Biochemist: The target is the adenine nucleotide alpha hydrolases-like protein from Rhizoclosmatium globosum.

Target sequence: MPEQNAIPTVTATDTEPRRTIAIAIDSSKYSAHAFQFALDNYLKPTDYVALINVQQYQSTVHKARSPPADTATPMEESYDILEKYSKILKAKHYECKEVFIHPNEISVKESVVRAVATLKADALIIGSRGEAASRSALGSVSDYCAHYCQCPVLIARPNEEDSEAGLTAA

Starting minibinder: MSKEERIAMLKEMWRILKQLKRMGLDAEEVAEFKAAIREMERGNASKGELEELLRQLEEAIKKLQQ

Modelled complex:
Amino acid sequence: MPEQNAIPTVTATDTEPRRTIAIAIDSSKYSAHAFQFALDNYLKPTDYVALINVQQYQSTVHKARSPPADTATPMEESYDILEKYSKILKAKHYECKEVFIHPNEISVKESVVRAVATLKADALIIGSRGEAASRSALGSVSDYCAHYCQCPVLIARPNEEDSEAGLTAA
Amino acid sequence: MSKEERIAMLKEMWRILKQLKRMGLDAEEVAEFKAAIREMERGNASKGELEELLRQLEEAIKKLQQ
């Protein structure tokens, strides 16, 4: 009788490669919404999560003067954002890593596509817009990723009126 | 030194400081290292200055691992 217990084979077959899920994050409410959407609706407990942040530049007004010594630098701000989200993932028992990217003459959108490719991510989750405001229904970064990433791209959009009341301050 | 090499060294400094914080480095020492790394990122530090700060950060890890 080859009626095998399903339970005994679970450990051997459960070692199959897990998914790598990339999530693009910045300081915007749109990336916060996309991250929460992934937690609530997309991530599996076994997923490996790669948090991607591309360094943003500070205001040109502050660049014209030496900032106070206790002011965070752009690179420090990027690592703070990555740490914020990785702590949430770790508290929920996900394995994750922080992927910091200095853009170095490469656009934010191209930097994200390259990181996703380098990670060999099985999917990218990204907000509809980023830190830079845009009038388009879809921000330039998410639009570019949808066209050029070689993996599935999930663009999380908040529900309009009801969700945005919850996104603006809290 | 190249822009890419400088970026890589600064990335490593911030990574090590984060590790030191997790290992329980005293808050005043964290603040001192943080201020030093900020100055390296903002200034025109030589390769030698960057290498010296990186060495100090690595030494701090070794002391905490004892």

Structural biologist: The structures and binding outcomes are all computed predictions, not measurements.

Biochemist: How does the first candidate, K3N+I7L+K11N in the binder, fare?

Structural biologist: It is less likely to bind than the start, by the model. All three substitutions lie in helix 1. Asn3 only grazes target Asn104, and Leu7 rests on target His102 as isoleucine does. Asn11 keeps target Phe100 and gains a hydrogen bond to Tyr79, but loses Met75. No single substitution can be blamed, and the start remains the incumbent.

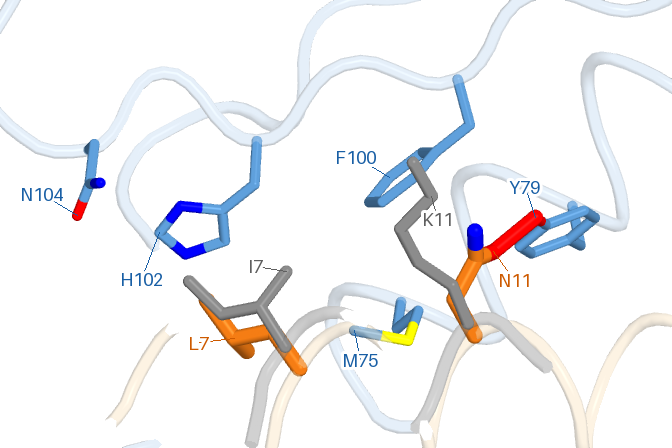
K11N and I7L near target Met75, Tyr79, Phe100 and His102, with old side chains gray, new ones orange and target residues blue. Each close-up shows one of several predicted models, with close polar atoms joined by dashes; the text counts only contacts that most of the models share.

Biochemist: What about L10K?

Structural biologist: By the model, binding is less likely. Leu10, in helix 1, lies against target Met75. Lysine still reaches it, but brings a charge to a greasy contact, probably a poor trade. Binder Lys34 also loses target Glu76, and binder Arg38 loses target Thr71.

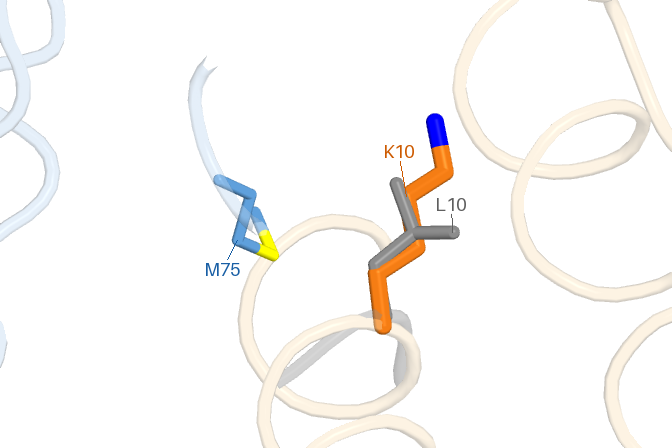
L10K beside target Met75.

Biochemist: And E41A, in helix 2?

Structural biologist: That candidate is predicted to be less likely to bind. Glu41 sits against target Thr73 and Met75, hydrogen bonding to the threonine and to the methionine's backbone. Alanine can make neither bond and only brushes Thr73, which suggests that a polar anchor is gone. Binder Arg42 loses its contact with that threonine too.

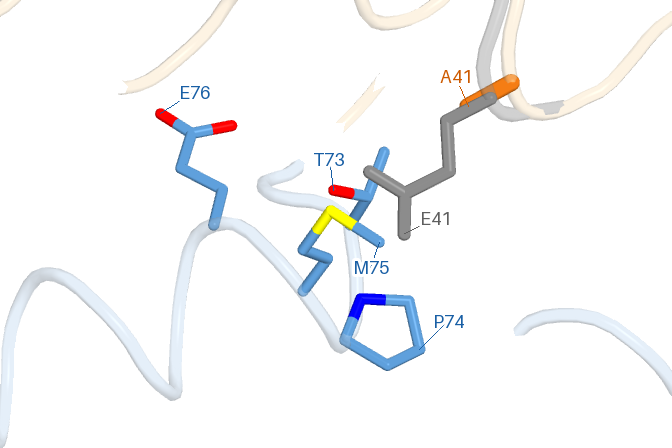
E41A with target Thr73, Pro74, Met75 and Glu76.

Biochemist: What does R42Q do next door?

Structural biologist: It makes binding less likely, by the model. Arg42 stretches along a target loop, touching Pro67 and Thr73 and hydrogen bonding to the backbone of Thr71. Glutamine keeps only the Thr73 contact, so arginine's reach seems to matter.

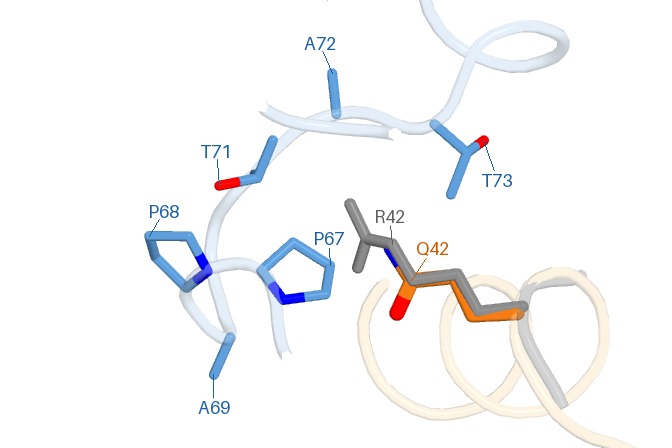
R42Q beside the target loop from Pro67 to Thr73.

Biochemist: How does K11Q+A35R compare?

Structural biologist: It is more likely to bind, by the model, and becomes the incumbent. Gln11 keeps lysine's contacts with target Met75 and Phe100 while adding packing and a hydrogen bond with Tyr79. A neutral amide longer than asparagine may suit this largely nonpolar patch. Position 35, in helix 2, has no lasting target contact before or after. Gln11 is the easier explanation, but the two substitutions aren't tested apart.

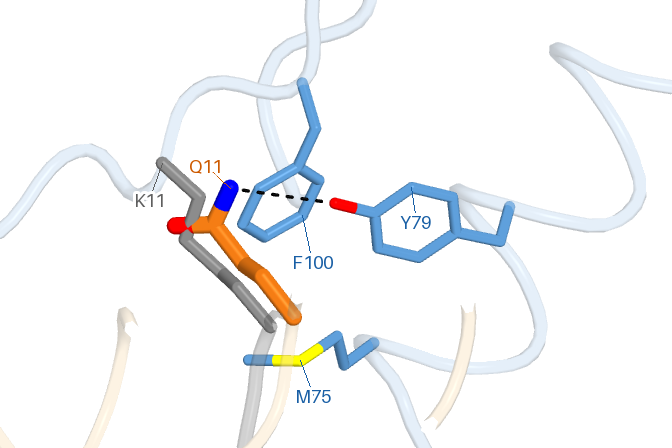
K11Q among target Met75, Tyr79 and Phe100.

Biochemist: Building on that, what about K3V+R38E+R42A?

Structural biologist: This one is far less likely to bind, by the model, which cannot place it reliably. In the incumbent, Arg38 of helix 2 forms a salt bridge with target Glu76 and lies along Asp70, Thr71 and Thr73. Glutamate there would probably repel both acids, while Ala42 gives up the other arginine's reach to the loop.

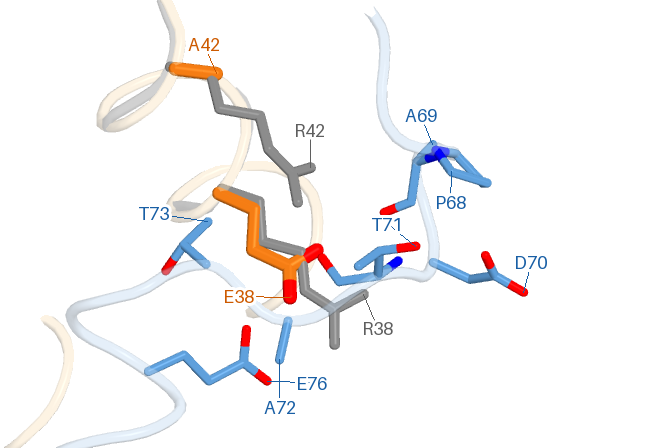
R38E and R42A laid onto the incumbent's pose, near target Asp70, Thr71, Thr73 and Glu76.

Biochemist: And E41R+R42S?

Structural biologist: Predicted binding is much less likely, with no dependable pose. Arg41 replaces a hydrogen bond acceptor with a bulky donor, presumably a poor partner for the backbone NH of target Met75. Ser42 is probably too short to reach target Thr71.

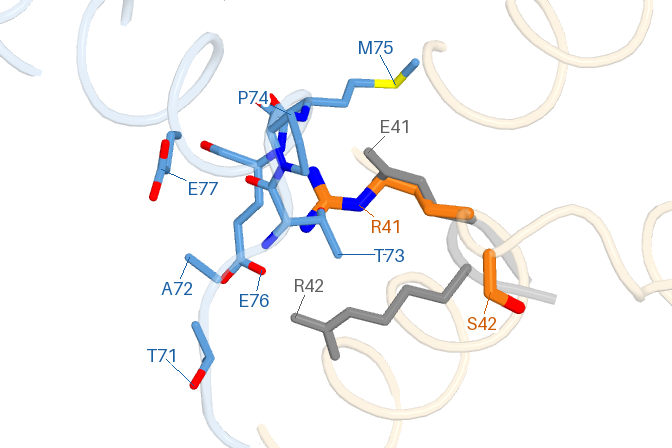
E41R and R42S overlaid on the incumbent's pose, near target Thr71, Thr73 and Met75.

Biochemist: What happens with M23L?

Structural biologist: It is about as likely to bind as the incumbent, by the model. Neither side chain at this helix 1 position holds a target contact, and the substitution isn't kept.

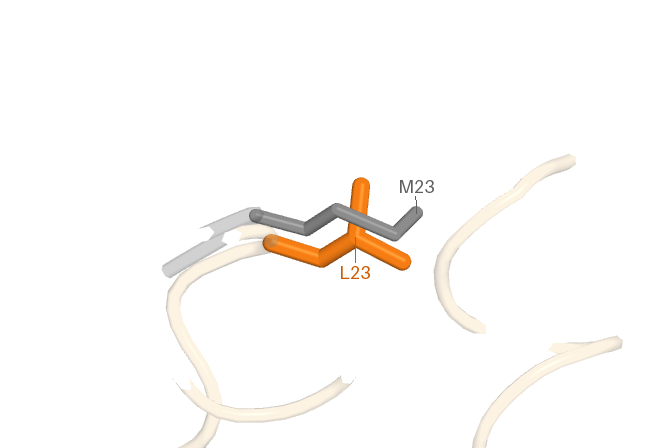
M23L, with no target residue close enough to draw.

Biochemist: How about W14N+K21H+K34Y?

Structural biologist: The model makes it far less likely to bind and finds no convincing placement. Trp14, in helix 1, covers target Met75, Glu76 and Tyr79, whereas binder Lys21 and Lys34 only skim the target. Replacing that broad ring with a small polar group is a plausible cause, though the other substitutions may contribute.

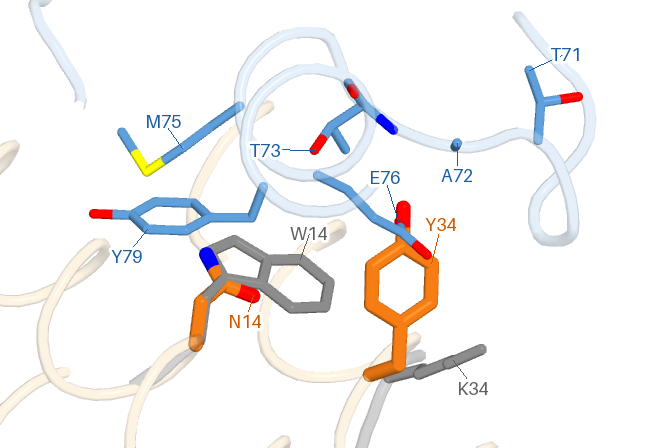
W14N and K34Y laid onto the incumbent's pose, near target Met75, Glu76 and Tyr79.

Biochemist: What of K3Y+E41F+R42S?

Structural biologist: Binding is much less likely, by the model, and the pose is uncertain. Phenylalanine cannot reproduce Glu41's hydrogen bonds to target Thr73 and Met75, and serine lacks Arg42's length. Binder Lys3 is peripheral, so I suspect the helix 2 pair.

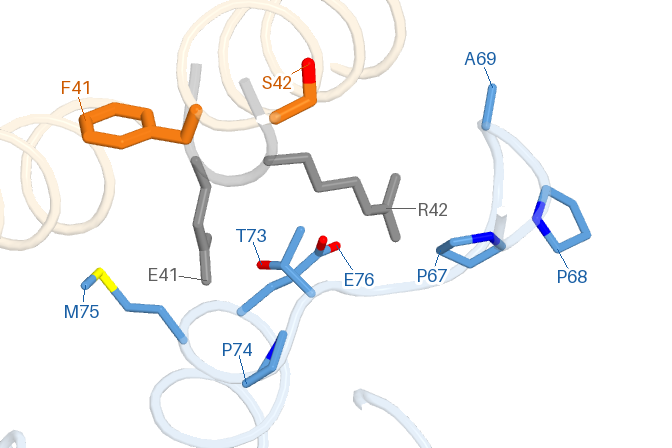
E41F and R42S set on the incumbent's pose, near target Pro67, Thr73 and Met75.

Biochemist: And W14N+R15V+E41F?

Structural biologist: That too is far less likely to bind, by the model, with no trustworthy complex. Binder Trp14 and Glu41 meet target Met75 from different helices, so replacing both probably undoes the center of the interface. Binder Arg15 has only a glancing contact with target Tyr79 to lose.

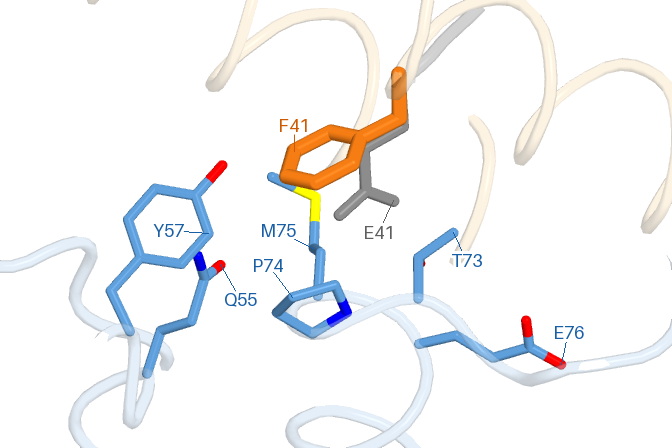
E41F laid onto the incumbent's pose, near target Thr73, Pro74, Met75 and Glu76.

Biochemist: What does R15S do alone?

Structural biologist: The predicted likelihood of binding is essentially unchanged. Serine drops the light touch on target Tyr79, while binder Lys3 gains a salt bridge with target Glu105. Arginine seems dispensable at position 15 in this design, and the incumbent stays.

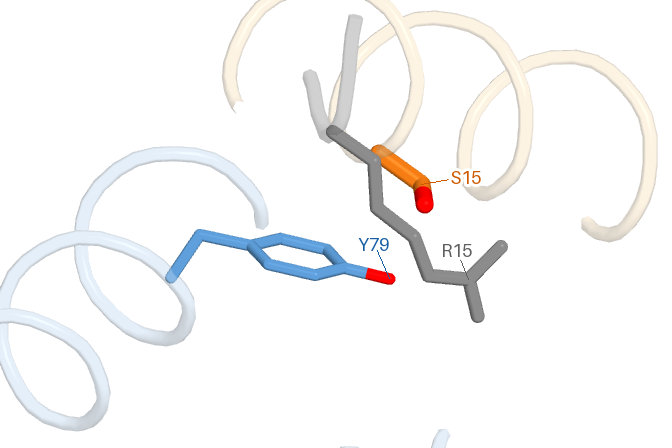
R15S beside target Tyr79.

Biochemist: How does L10Q+Q11I+R38E fare?

Structural biologist: By the model it is much less likely to bind, and no reliable pose emerges. Gln10 puts a polar group by target Met75, the Ile11 side chain cannot hydrogen bond to target Tyr79, and Glu38 would face target Glu76. Any of these could hurt.

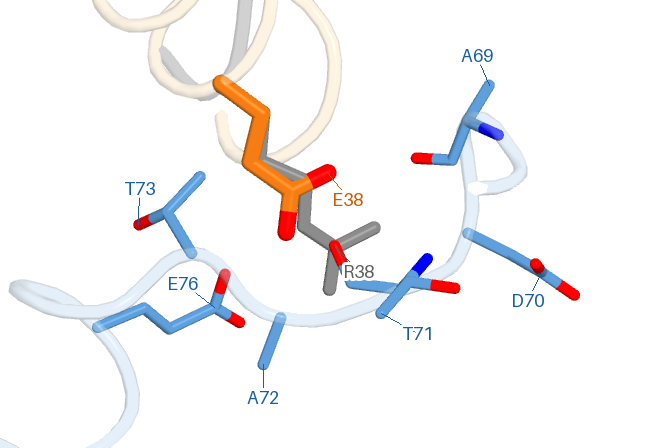
R38E overlaid on the incumbent's pose, near target Asp70, Thr73 and Glu76.

Biochemist: What about K3E+R38F+R42E?

Structural biologist: This candidate is far less likely to bind, by the model, and its placement is unresolved. Phe38 offers bulk but no salt bridge to target Glu76, and Glu42 brings negative charge toward a target loop that already carries Asp70. That surface appears to prefer the arginines.

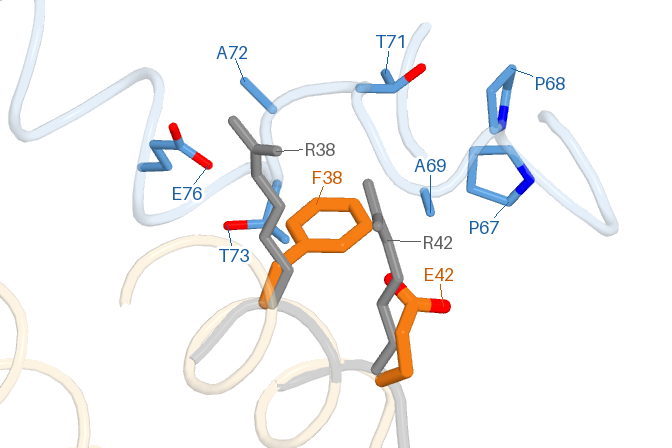
R38F and R42E set on the incumbent's pose, near target Pro67, Thr71, Thr73 and Glu76.

Biochemist: And E41Q?

Structural biologist: The model finds it less likely to bind. Gln41 keeps the packing and hydrogen bond with target Thr73 but loses Met75, including the backbone bond. Binder Gln11 also loses target Tyr79. Since alanine and glutamine both fall short, the site seems to want a carboxylate, with both oxygens able to accept hydrogen bonds.

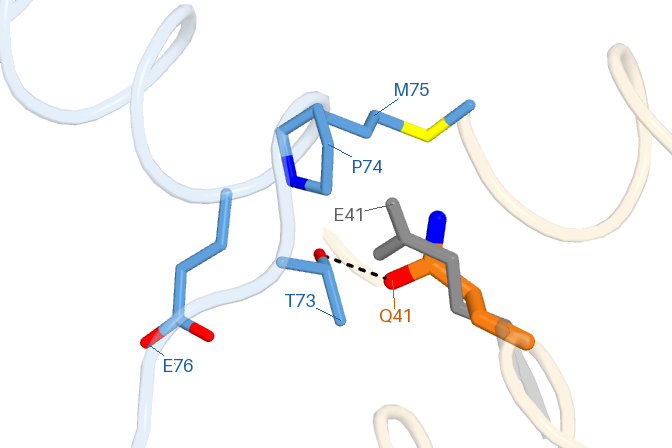
E41Q with target Thr73, Pro74, Met75 and Glu76.

Biochemist: What comes of K18M+R38M?

Structural biologist: It is much less likely to bind, by the model, with no settled pose. Lys18, in helix 1, pairs with target Glu98, as binder Arg38 does with target Glu76. Methionines are long but uncharged, so neither salt bridge can form. Their separate costs are unknown.

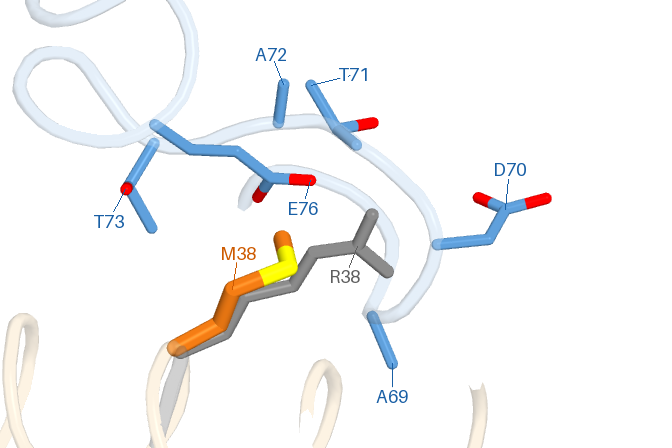
R38M laid onto the incumbent's pose, near target Asp70, Thr73 and Glu76.

Biochemist: How about R38E+E41Q?

Structural biologist: Binding is far less likely, by the model, which gives no dependable complex. E41Q alone is a milder setback, so the charge reversal at binder position 38 evidently adds harm, probably by repelling target Asp70 and Glu76.

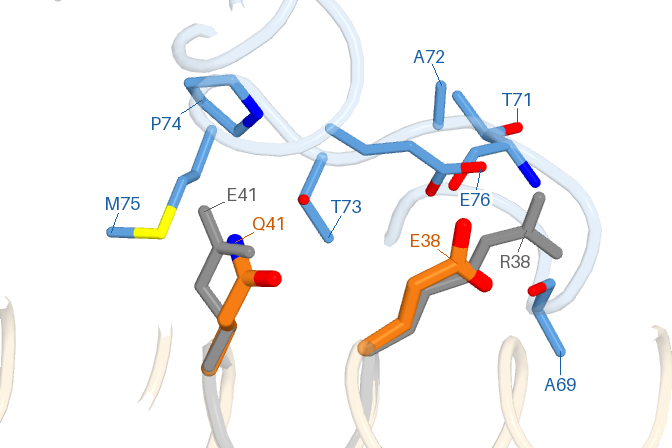
R38E and E41Q overlaid on the incumbent's pose, near target Thr73, Met75 and Glu76.

Biochemist: What happens with Q19K+I37A+G48E?

Structural biologist: By the model, it is more likely to bind, and it takes over as incumbent. The substitutions lie in helices 1, 2 and 3 respectively, and none has a lasting target contact before or after. Binder Lys21 gains a salt bridge with target Glu83, but the contacts don't explain why, or which substitution matters.

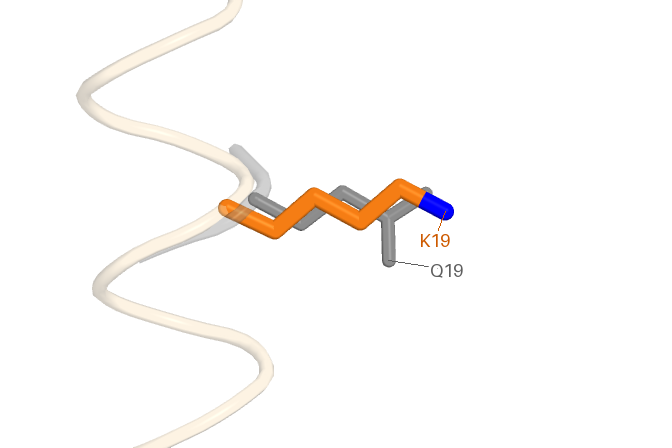
Q19K, with no target residue near enough to show.

Biochemist: And K18Y on that background?

Structural biologist: Binding becomes more likely, by the model, so the substitution is kept. Tyr18 gives up the salt bridge with target Glu98, keeps Glu83, and settles against Tyr79 and Asp80, hydrogen bonding to the latter. A ring tipped with a hydroxyl seems to suit this partly aromatic, partly acidic helix face. Elsewhere, binder Arg15 rests on target Tyr79 and binder Lys34 pairs with target Glu76, while binder Gln11 loses target Met75 and binder Arg38 loses a hydrogen bond to the backbone of target Ala69.

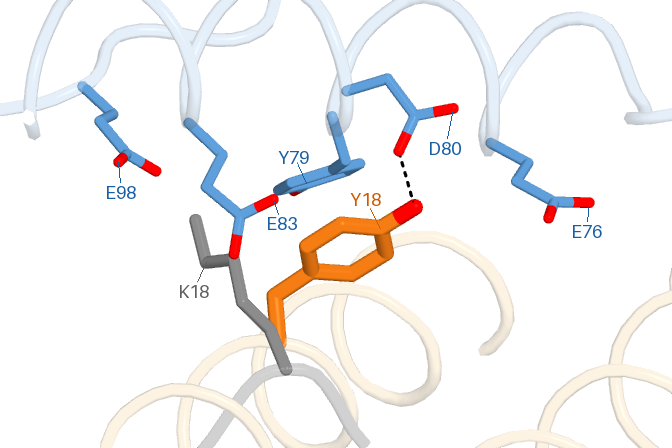
K18Y among target Tyr79, Asp80, Glu83 and Glu98.

Biochemist: Which design is best overall?

Structural biologist: The one carrying K11Q+K18Y+Q19K+A35R+I37A+G48E. By the model it is far more likely to bind than the start, and its interface is confidently predicted.

Final sequence: MSKEERIAMLQEMWRILYKLKRMGLDAEEVAEFKRAAREMERGNASKEELEELLRQLEEAIKKLQQ

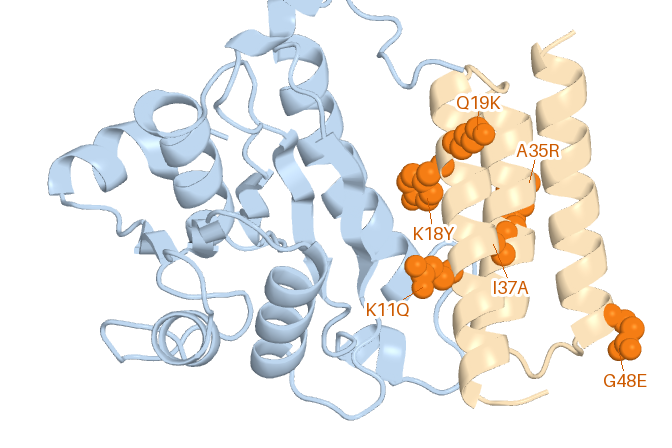
The whole final complex, target pale blue and binder pale orange, with side chains that differ from the start as orange spheres.

Biochemist: So what does this target want from a binder?

Structural biologist: On binder helix 1, the predictions favor nonpolar and aromatic packing: Leu10 and Trp14 around target Met75, and Tyr18 against target Tyr79, Asp80 and Glu83. Binder Gln11 lies by target Tyr79 and Phe100, and binder Lys21 supplies a positive partner for target Glu83.

On helix 2, they favor Glu41 to hydrogen bond with target Thr73 and the Met75 backbone, flanked by long, positive side chains: Arg38 for target Glu76 and Asp70, and Arg42 for the loop around target Thr71. Single substitutions support the choices at binder positions 10, 18, 41 and 42, while the case for 11, 14 and 38 rests on combined ones.

They argue against lysine at binder position 10, a small polar residue at 14, an acidic or uncharged residue at 38, a shorter side chain at 42, and giving up the carboxylate at 41, even for its amide.